# A nanobody against a putative pterin-4-alpha-carbinolamine dehydratase

The target was a putative pterin-4-alpha-carbinolamine dehydratase. Its binding site combined a strand, the following loop and helix, and the C-terminus, with hydrophobic side chains bordered by charged ones.

Target sequence: MSELASKKCVPCQVGVLPLKGSALKELQKHLRGWDVIEEHHLYKTFKFPDFKTALTFTNKVGEIAEEQGHHPQICLTWGKVEIKVYTHKIQGLTESDFILAAKIDAIG

Starting nanobody (VHH): QVQLQESGGGLVQAGGSLRLSCVASGRTSGLYFMVWFRQAPGKERKFVAAIIGTSTAYAESVKGRFTISRDNAKNTVHLQMNSLKPEDTAVYYCHSTDLRTNEEYWGKGTQVTVSS

The two are predicted to dock like this:
């Protein structure tokens, strides 16, 4: 499993700057299939054979998000879940965003 | 690559029980999220039950009658089917998705026939 998936999300402190450039690329190496969009958010689409399977996955993502105190945007449709992760306080990316993405990858 | 093989199907009278098994071989990360589907003749394939980690989910038509469970030591997922009805007659498929690649894995299916 990814080294990141074993870490714990932490609250974003005041004055923290968003990750940029090579820091994003290094963290992205620990993920599979996540796009870094405009140095602002992580994005990935998950595909399933039906709605109930996608919903079951969505509920598991929700459990992880609550446990970690770090919450993604989740869009559920028939056979598809789109997940968008970023740190709202800074409107950008922190290590916790990558930790959450890695934990989501580890579900399967 | 994951390979899935179902077993335990057969012919049973209404009210009876069967226990299906799905054995996974290859990379075992797919066992964490396993789903049973079934397909009746002339019908579309439908969700029956899923297990993801310790969490389970069931189709409404099988709640209280079917139980999904996992045996990690044997890389096996089970579906215990009790109080079987003729409408449970179908080919039962086990399924897993590799969440890193979105690759789907399906077994070849096992026939369950419930007679009146």
């Amino acid at each position: 499993m990814s080294e990141l998936a074993s870490k714990k999300c932490v609250p974003c402190q005041v004055g923290v700057l968003p990750l940029k450039g090579s820091a994003l690329k290094e963290l992205q190496k620990h993920l599979r299939g996540w796009d870094v969009i405009e140095e602002h958010h992580l994005y990935k689409t998950f595909k399933f054979p039906d709605f109930k399977t996608a919903l079951t996955f969505t509920n598991k993502v929700g459990e992880i998000a609550e446990e970690q105190g770090h919450h993604p945007q989740i869009c559920l449709t028939w056979g598809k879940v789109e997940i968008k992760v970023y740190t709202h306080k800074i409107q950008g990316l922190t290590e916790s965003d990558f930790i959450l993405a890695a934990k989501i990858d580890a579900i399967g | 690559q994951v390979q899935l093989q179902e077993s335990g199907g057969g012919l049973v009278q209404a009210g009876g029980s069967l226990r299906l098994s799905c054995v996974a071989s290859g990379r075992t990360s797919g066992l964490y999220f396993m789903v049973w589907f079934r397909q009746a003749p002339g019908k579309e394939r439908k969700f029956v039950a899923a297990i993801i980690g310790t969490s389970t989910a069931y189709a409404e038509s099988v709640k209280g009658r079917f139980t999904i469970s996992r045996d990690n030591a044997k890389n096996t997922v089970h579906l215990q089917m009790n109080s079987l009805k003729p409408e449970d007659t179908a080919v039962y498929y086990c399924h897993s998705t590799d969440l890193r690649t979105n690759e789907e894995y399906w077994g070849k299916g096992t026939q369950v026939t419930v007679s009146s």

The structures and binding effects described here, however plausible, were predicted and never measured. Numbering is sequential along each chain, and mutations always refer to the binder. Each round was built on, and compared with, the best design so far.

## The CDR loops and the target's hydrophobic patch

Round 1 tried I52L+L99F. In CDR2, Ile52 lay against target Lys60 and Ile107. In CDR3, Leu99 made a backbone hydrogen bond to target Lys44 and rested on a largely hydrophobic patch formed by target Phe46, Phe48, Phe57, Ile107 and Gly108. This binder was predicted to be a far weaker hit than the start. No reliable binding pose emerged, so contacts could not explain the loss.

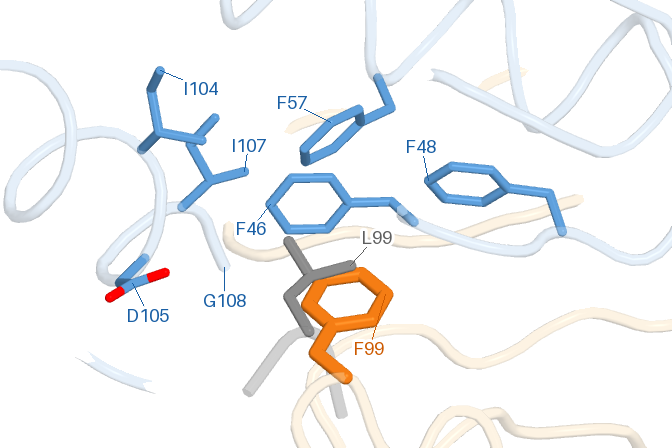
L99F, with the old side chain gray and the new one orange, beside target Phe46, Phe48, Phe57 and Ile107 in blue. Only one of the repeated predictions is pictured each time, with dashes for its possible hydrogen bonds; a bond that most other predictions lack is treated as absent in the text.

Round 2 combined F33L+L99R+N102Y+E104D. Alongside Leu99, binder Phe33 touched target Phe48, Thr53, Thr56 and Phe57. Binder Asn102 hydrogen-bonded to the backbone of target Thr45 and Lys47, and binder Glu104 grazed target Pro49. After these mutations, the binder showed a large loss in predicted affinity and had no dependable pose. A charge on the hydrophobic patch was one possible cause.

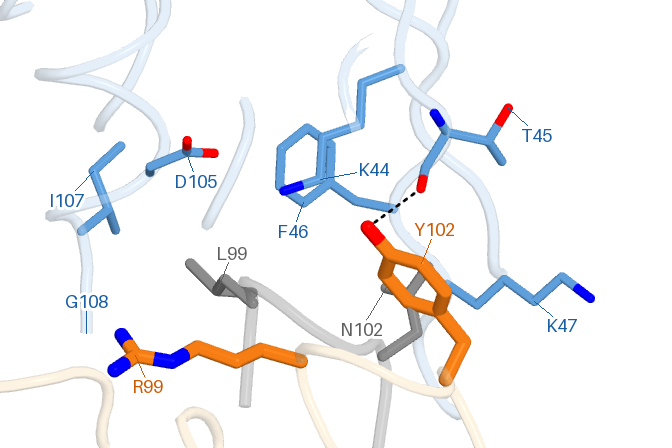
L99R and N102Y near target Lys44 to Lys47 and Ile107.

Round 3, L99F+N102F, placed rings at the patch contact and the strand-binding asparagine. When these went in, computed affinity fell sharply, and the pose became uncertain. Phenylalanine cannot make an amide's side-chain hydrogen bonds, which may have mattered.

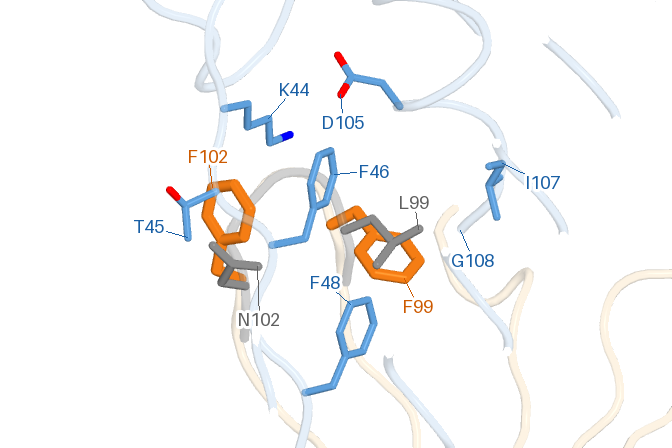
L99F and N102F, overlaid on the earlier pose, near target Thr45, Phe46 and Phe48.

Round 4 made I52D alone, changing the contact with target Lys60 and Ile107. The prediction read as a large loss in affinity, with no trustworthy pose. Although aspartate can pair with lysine, this spot probably needed nonpolar packing against the lysine's carbon chain and the isoleucine.

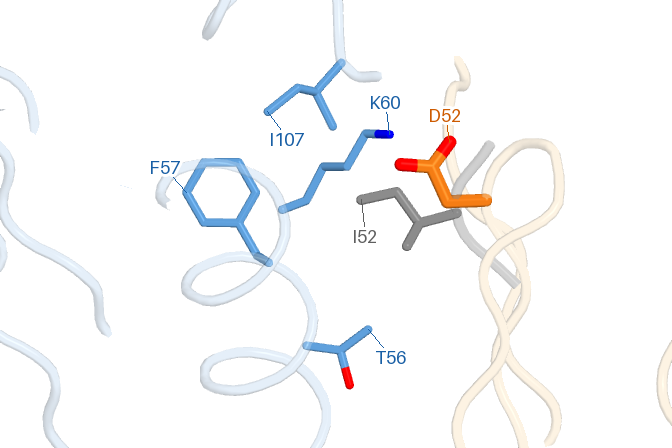
I52D, overlaid on the earlier pose, beside target Phe57, Lys60 and Ile107.

Round 5 tried S29G+F33W+A57L+E104T. In the binder, Phe33 sat against the target helix, Ser29 had no lasting contact, and Ala57 and Glu104 only brushed target Thr56 and Pro49, respectively. With these mutations, the modelled binder appeared to bind far less tightly and could not be placed reliably. Tryptophan may have been too bulky, but it was not tested alone.

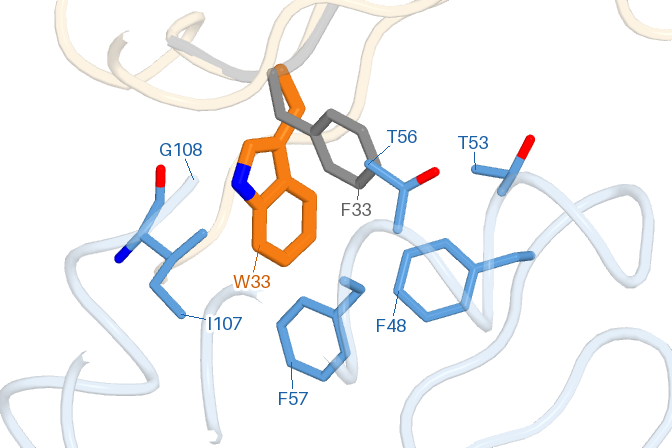
F33W, overlaid on the earlier pose, among target Phe48, Thr53, Thr56 and Phe57.

Round 6 made Y32F+A57L+L99R+N102H. Binder Tyr32 had leaned on target Ile107 and Gly108, while the others met the helix, patch and strand. This binder was a much weaker predicted hit than the best design so far. With no clear pose, the arginine on the patch was again only a suspect.

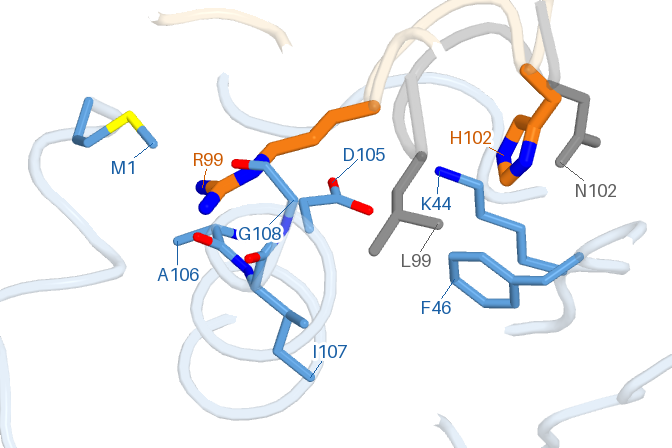
L99R and N102H, overlaid on the earlier pose, near target Lys44, Phe46 and Ile107.

Round 7 tried S29L+V35Q+A57L+N102D. Binder Val35 had skimmed target Thr53, and of the four residues only Asn102 was closely engaged. After the changes, the binder showed a steep drop in computed affinity and no settled pose. Aspartate lacks asparagine's hydrogen-bond donor, a possible handicap against the target's backbone.

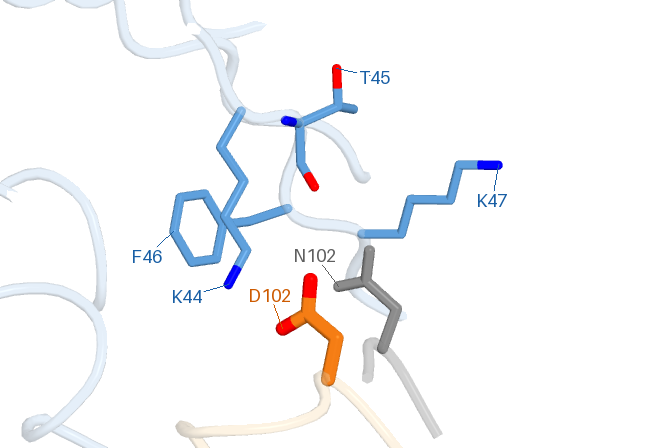
N102D, overlaid on the earlier pose, along target Lys44 to Lys47.

Round 8 combined Y32W+S55R+T97V+L99P. Besides the C-terminal and patch contacts, it altered binder Ser55, which grazed target Glu63, and binder Thr97, which grazed target Lys47 and Phe48. When these went in, predicted affinity fell heavily, leaving no credible pose. Proline restricts the backbone and removes its NH, so it may have distorted CDR3.

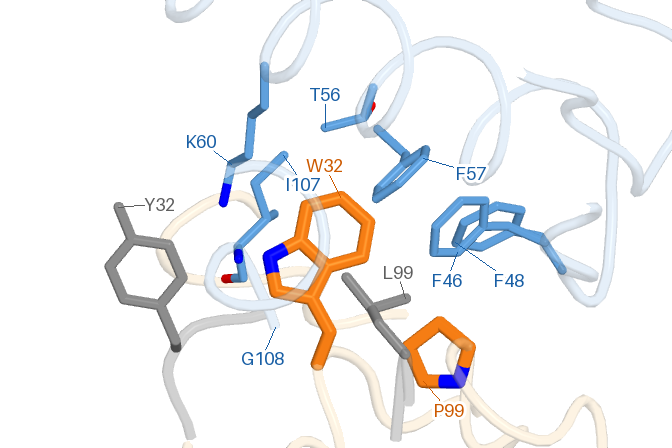
L99P and Y32W near target Phe46, Phe48, Phe57 and Ile107.

Round 9 made T54G+L99F, pairing the patch contact with binder Thr54, which had no persistent partner. The prediction pointed to a large loss in affinity. Binder Phe99 only brushed target Lys44 and Phe46, while binder Phe33 lost target Thr56 and binder Ile52 lost target Lys60. This suggested a wider loosening of the interface.

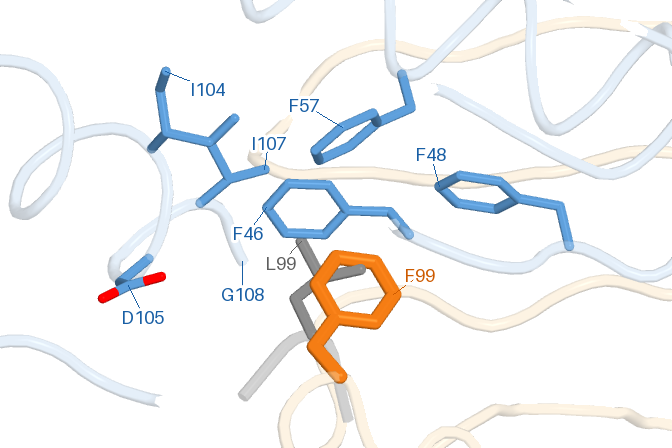
L99F beside target Phe46, Phe48, Phe57 and Ile107.

Round 10 isolated L99F at the patch. With this mutation, the modelled binder appeared to bind about as tightly as before, and the starting design stayed the best so far. Phe99 kept the leucine's packing partners and backbone hydrogen bond. The patch apparently accepted either side chain, so L99F alone did not account for the earlier losses.

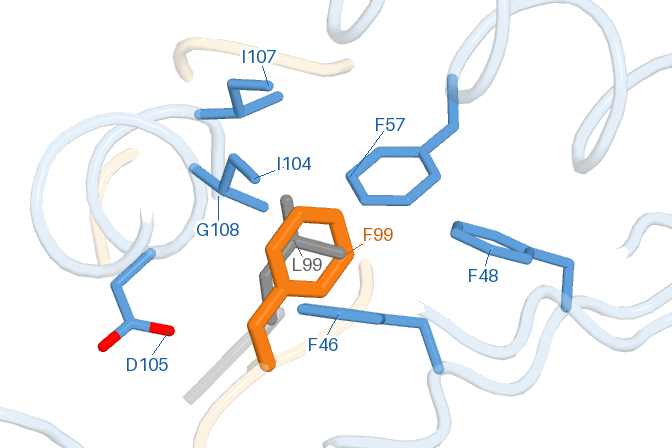
L99F facing target Phe46, Phe48, Phe57, Ile107 and Gly108.

## The strand edge and the target's C-terminus

Round 11 tried T101I+E104Q in CDR3. Binder Thr101 had no stable contact, and Glu104 hardly reached target Pro49. This binder was predicted to be a stronger hit and became the best design so far. Its Ile101 packed against target Arg32, while its Gln104 hydrogen-bonded to the backbone of target Lys47 and touched target Phe48. Unlike glutamate, glutamine can donate a hydrogen bond, which plausibly helped, although either mutation could have supplied the gain.

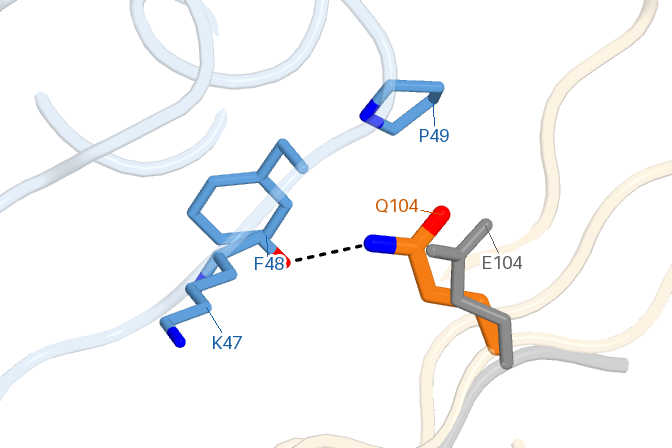
E104Q beside target Lys47, Phe48 and Pro49.

Round 12 added Y32N, where the binder's tyrosine now rested on target Gly108 alone. After this mutation, the binder showed a gain in predicted affinity, and it was carried forward with T101I+E104Q. Asn32 kept that contact and hydrogen-bonded to the backbone of target Ile107. A small polar residue seemed to suit the end of the target chain better than a large ring.

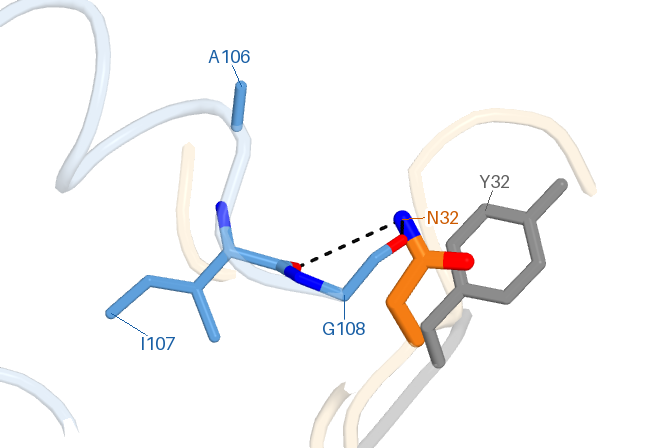
Y32N beside target Ala106, Ile107 and Gly108.

## CDR2, the helix and the neighbouring patch

Round 13 repeated I52D in the updated binder, whose Ile52 touched target Phe57, Lys60 and Ile107. When aspartate went in, computed affinity again fell sharply, with no reliable pose. The same result in two backgrounds supported a need for hydrophobic packing here.

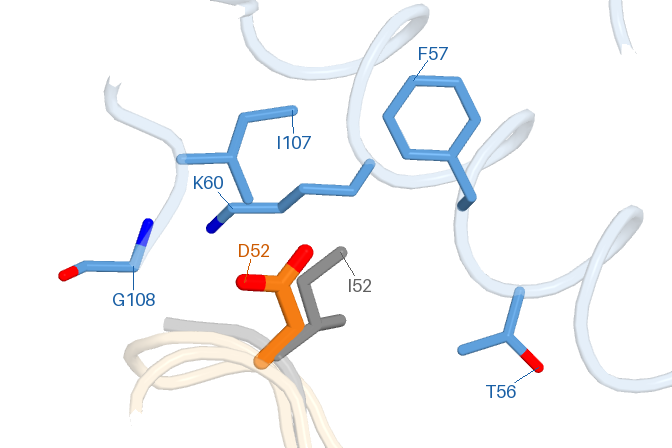
I52D, overlaid on the earlier pose, near target Thr56, Phe57, Lys60 and Ile107.

Round 14 made A50L+I52V+S55F+L99N. Binder Ala50 had grazed target Thr56, binder Ser55 now hydrogen-bonded to target Lys60 and Glu63, and the other two supplied hydrophobic contacts. The prediction read as a large loss in affinity. No convincing pose remained, though removing the serine's hydroxyl and putting an amide on the patch were both plausible costs.

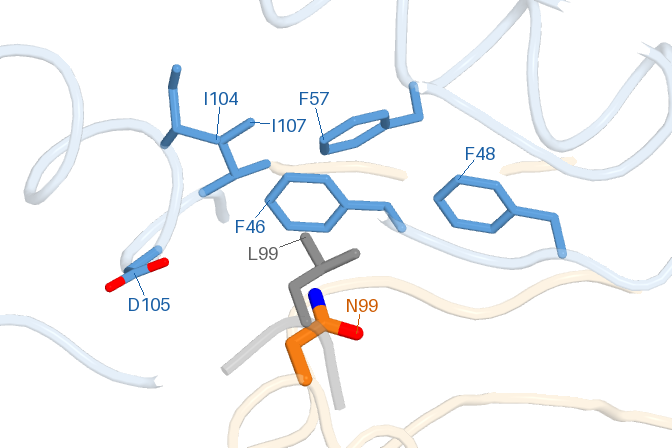
L99N, overlaid on the earlier pose, among target Phe46, Phe48, Phe57 and Ile107.

Round 15 combined N32D+I52L+T54G+L99F. Binder Asn32 had bonded to the backbone of target Ile107, binder Thr54 skimmed target Lys60, and binder Ile52 and Leu99 both touched target Phe57 and Ile107. With these mutations, the modelled binder appeared to bind more tightly, and all four were kept.

In the binder, Asp32 lost the hydrogen bond but stayed against target Gly108, and Leu52 kept the isoleucine's partners. Phe99 gave up its backbone bond, held the patch and reached target Asp105. Binder Gly53 and Tyr58 gained backbone hydrogen bonds to target Lys60 and Lys52, respectively, while binder Ser55 and Gln104 lost their bonds to target Glu63 and Lys47. Glycine may have let CDR2 settle differently, but no single mutation could be credited. Three of the four had featured in the large predicted losses of rounds 1 and 9, so their effects seemed to depend on the surrounding sequence.

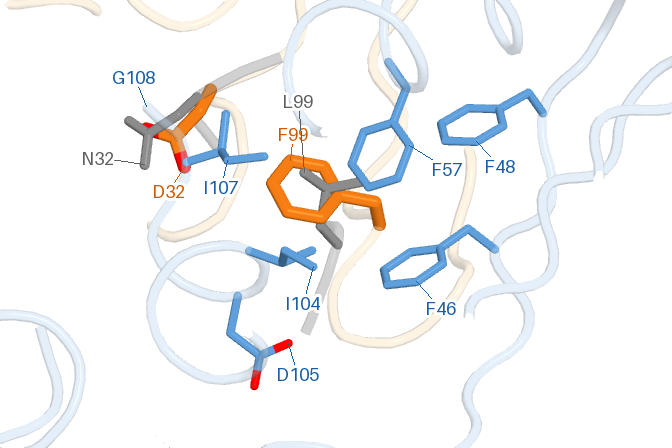
L99F and N32D near target Phe46, Phe48, Asp105, Ile107 and Gly108.

## The charged rim and adjoining contacts

Round 16 tried F33I+Y58I+T97M+R100W. Binder Phe33 and Thr97 both touched target Phe48, and binder Tyr58 bonded to target Lys52. Binder Arg100 lay near the like charge of target Arg32, made a backbone hydrogen bond to target Lys44 and touched target Asp105. This binder was predicted to be a far weaker hit than the best design so far, and its pose was unresolved. Losing the ring at binder position 33 may have outweighed any relief of charge repulsion.

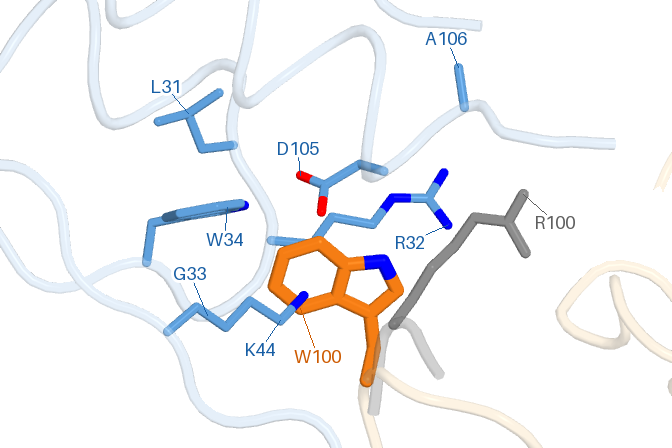
R100W, overlaid on the earlier pose, near target Arg32, Lys44 and Asp105.

Round 17 made G53R+Y58F+H95Y+R100T. Binder Gly53 and Tyr58 had bonded to the target helix, binder His95 touched target Pro49, and binder Arg100 sat near target Arg32. After these mutations, the binder showed a large loss in predicted affinity. Its Arg53 and Tyr95 kept the old contacts, but Phe58 only grazed target Lys52, and Thr100 touched target Arg32 while losing target Lys44 and Asp105. Binder Asp32, Leu52 and Thr97 also lost packing partners. These losses probably outweighed the packing gained elsewhere.

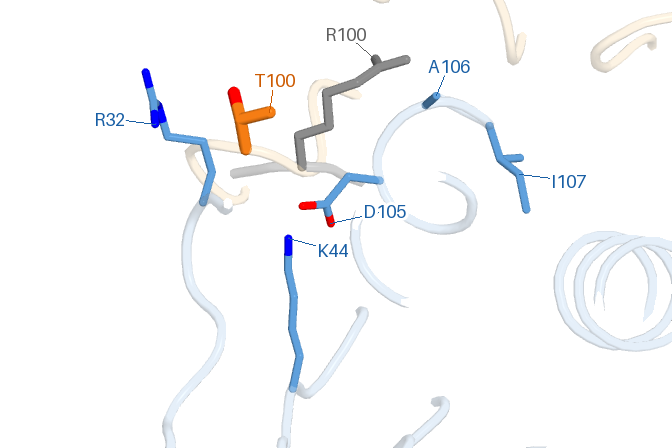
R100T beside target Arg32, Lys44 and Asp105.

## The whole interface

The best design overall came from round 15. It carried Y32D+I52L+T54G+L99F+T101I+E104Q and was predicted to bind far better than the start, with a confidently modelled interface.

Final sequence: QVQLQESGGGLVQAGGSLRLSCVASGRTSGLDFMVWFRQAPGKERKFVAAILGGSTAYAESVKGRFTISRDNAKNTVHLQMNSLKPEDTAVYYCHSTDFRINEQYWGKGTQVTVSS

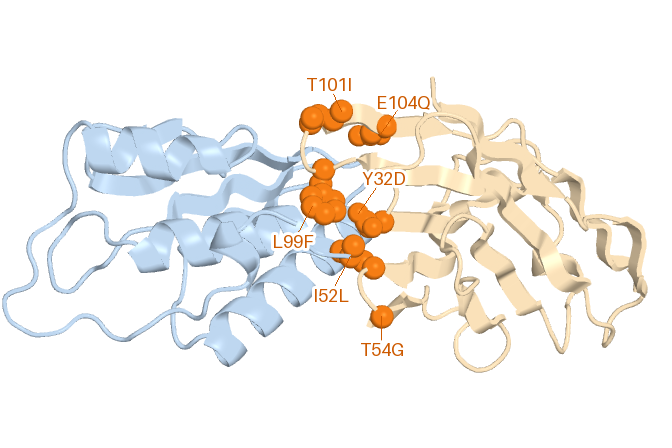
The final complex, with the target pale blue, the binder pale orange and side chains that differ from the start as orange spheres.

The predictions favored a hydrophobic centre on the binder: phenylalanine at 33, isoleucine or leucine at 52, and leucine or phenylalanine at 99, together covering target Phe46, Phe48, Phe57 and Ile107. Binder Phe37, His95 and Trp106 flanked target Pro49, although their individual roles went untested.

Around that centre, the predictions favored polar contacts. On the binder, these meant Asn102 bonding to the target strand's backbone, Gln104 (introduced with Ile101) nearby, a small polar residue at 32 against the target's C-terminus, and CDR2 hydrogen bonds to target Lys52 and Lys60.

The clearest thing to avoid was aspartate at binder position 52. Arginine, asparagine or proline at 99 and replacements of Phe33, Arg100 or Asn102 were also disfavored, though only ever alongside other mutations. Even conservative swaps at 52 and 99 were best judged in the sequence that would carry them.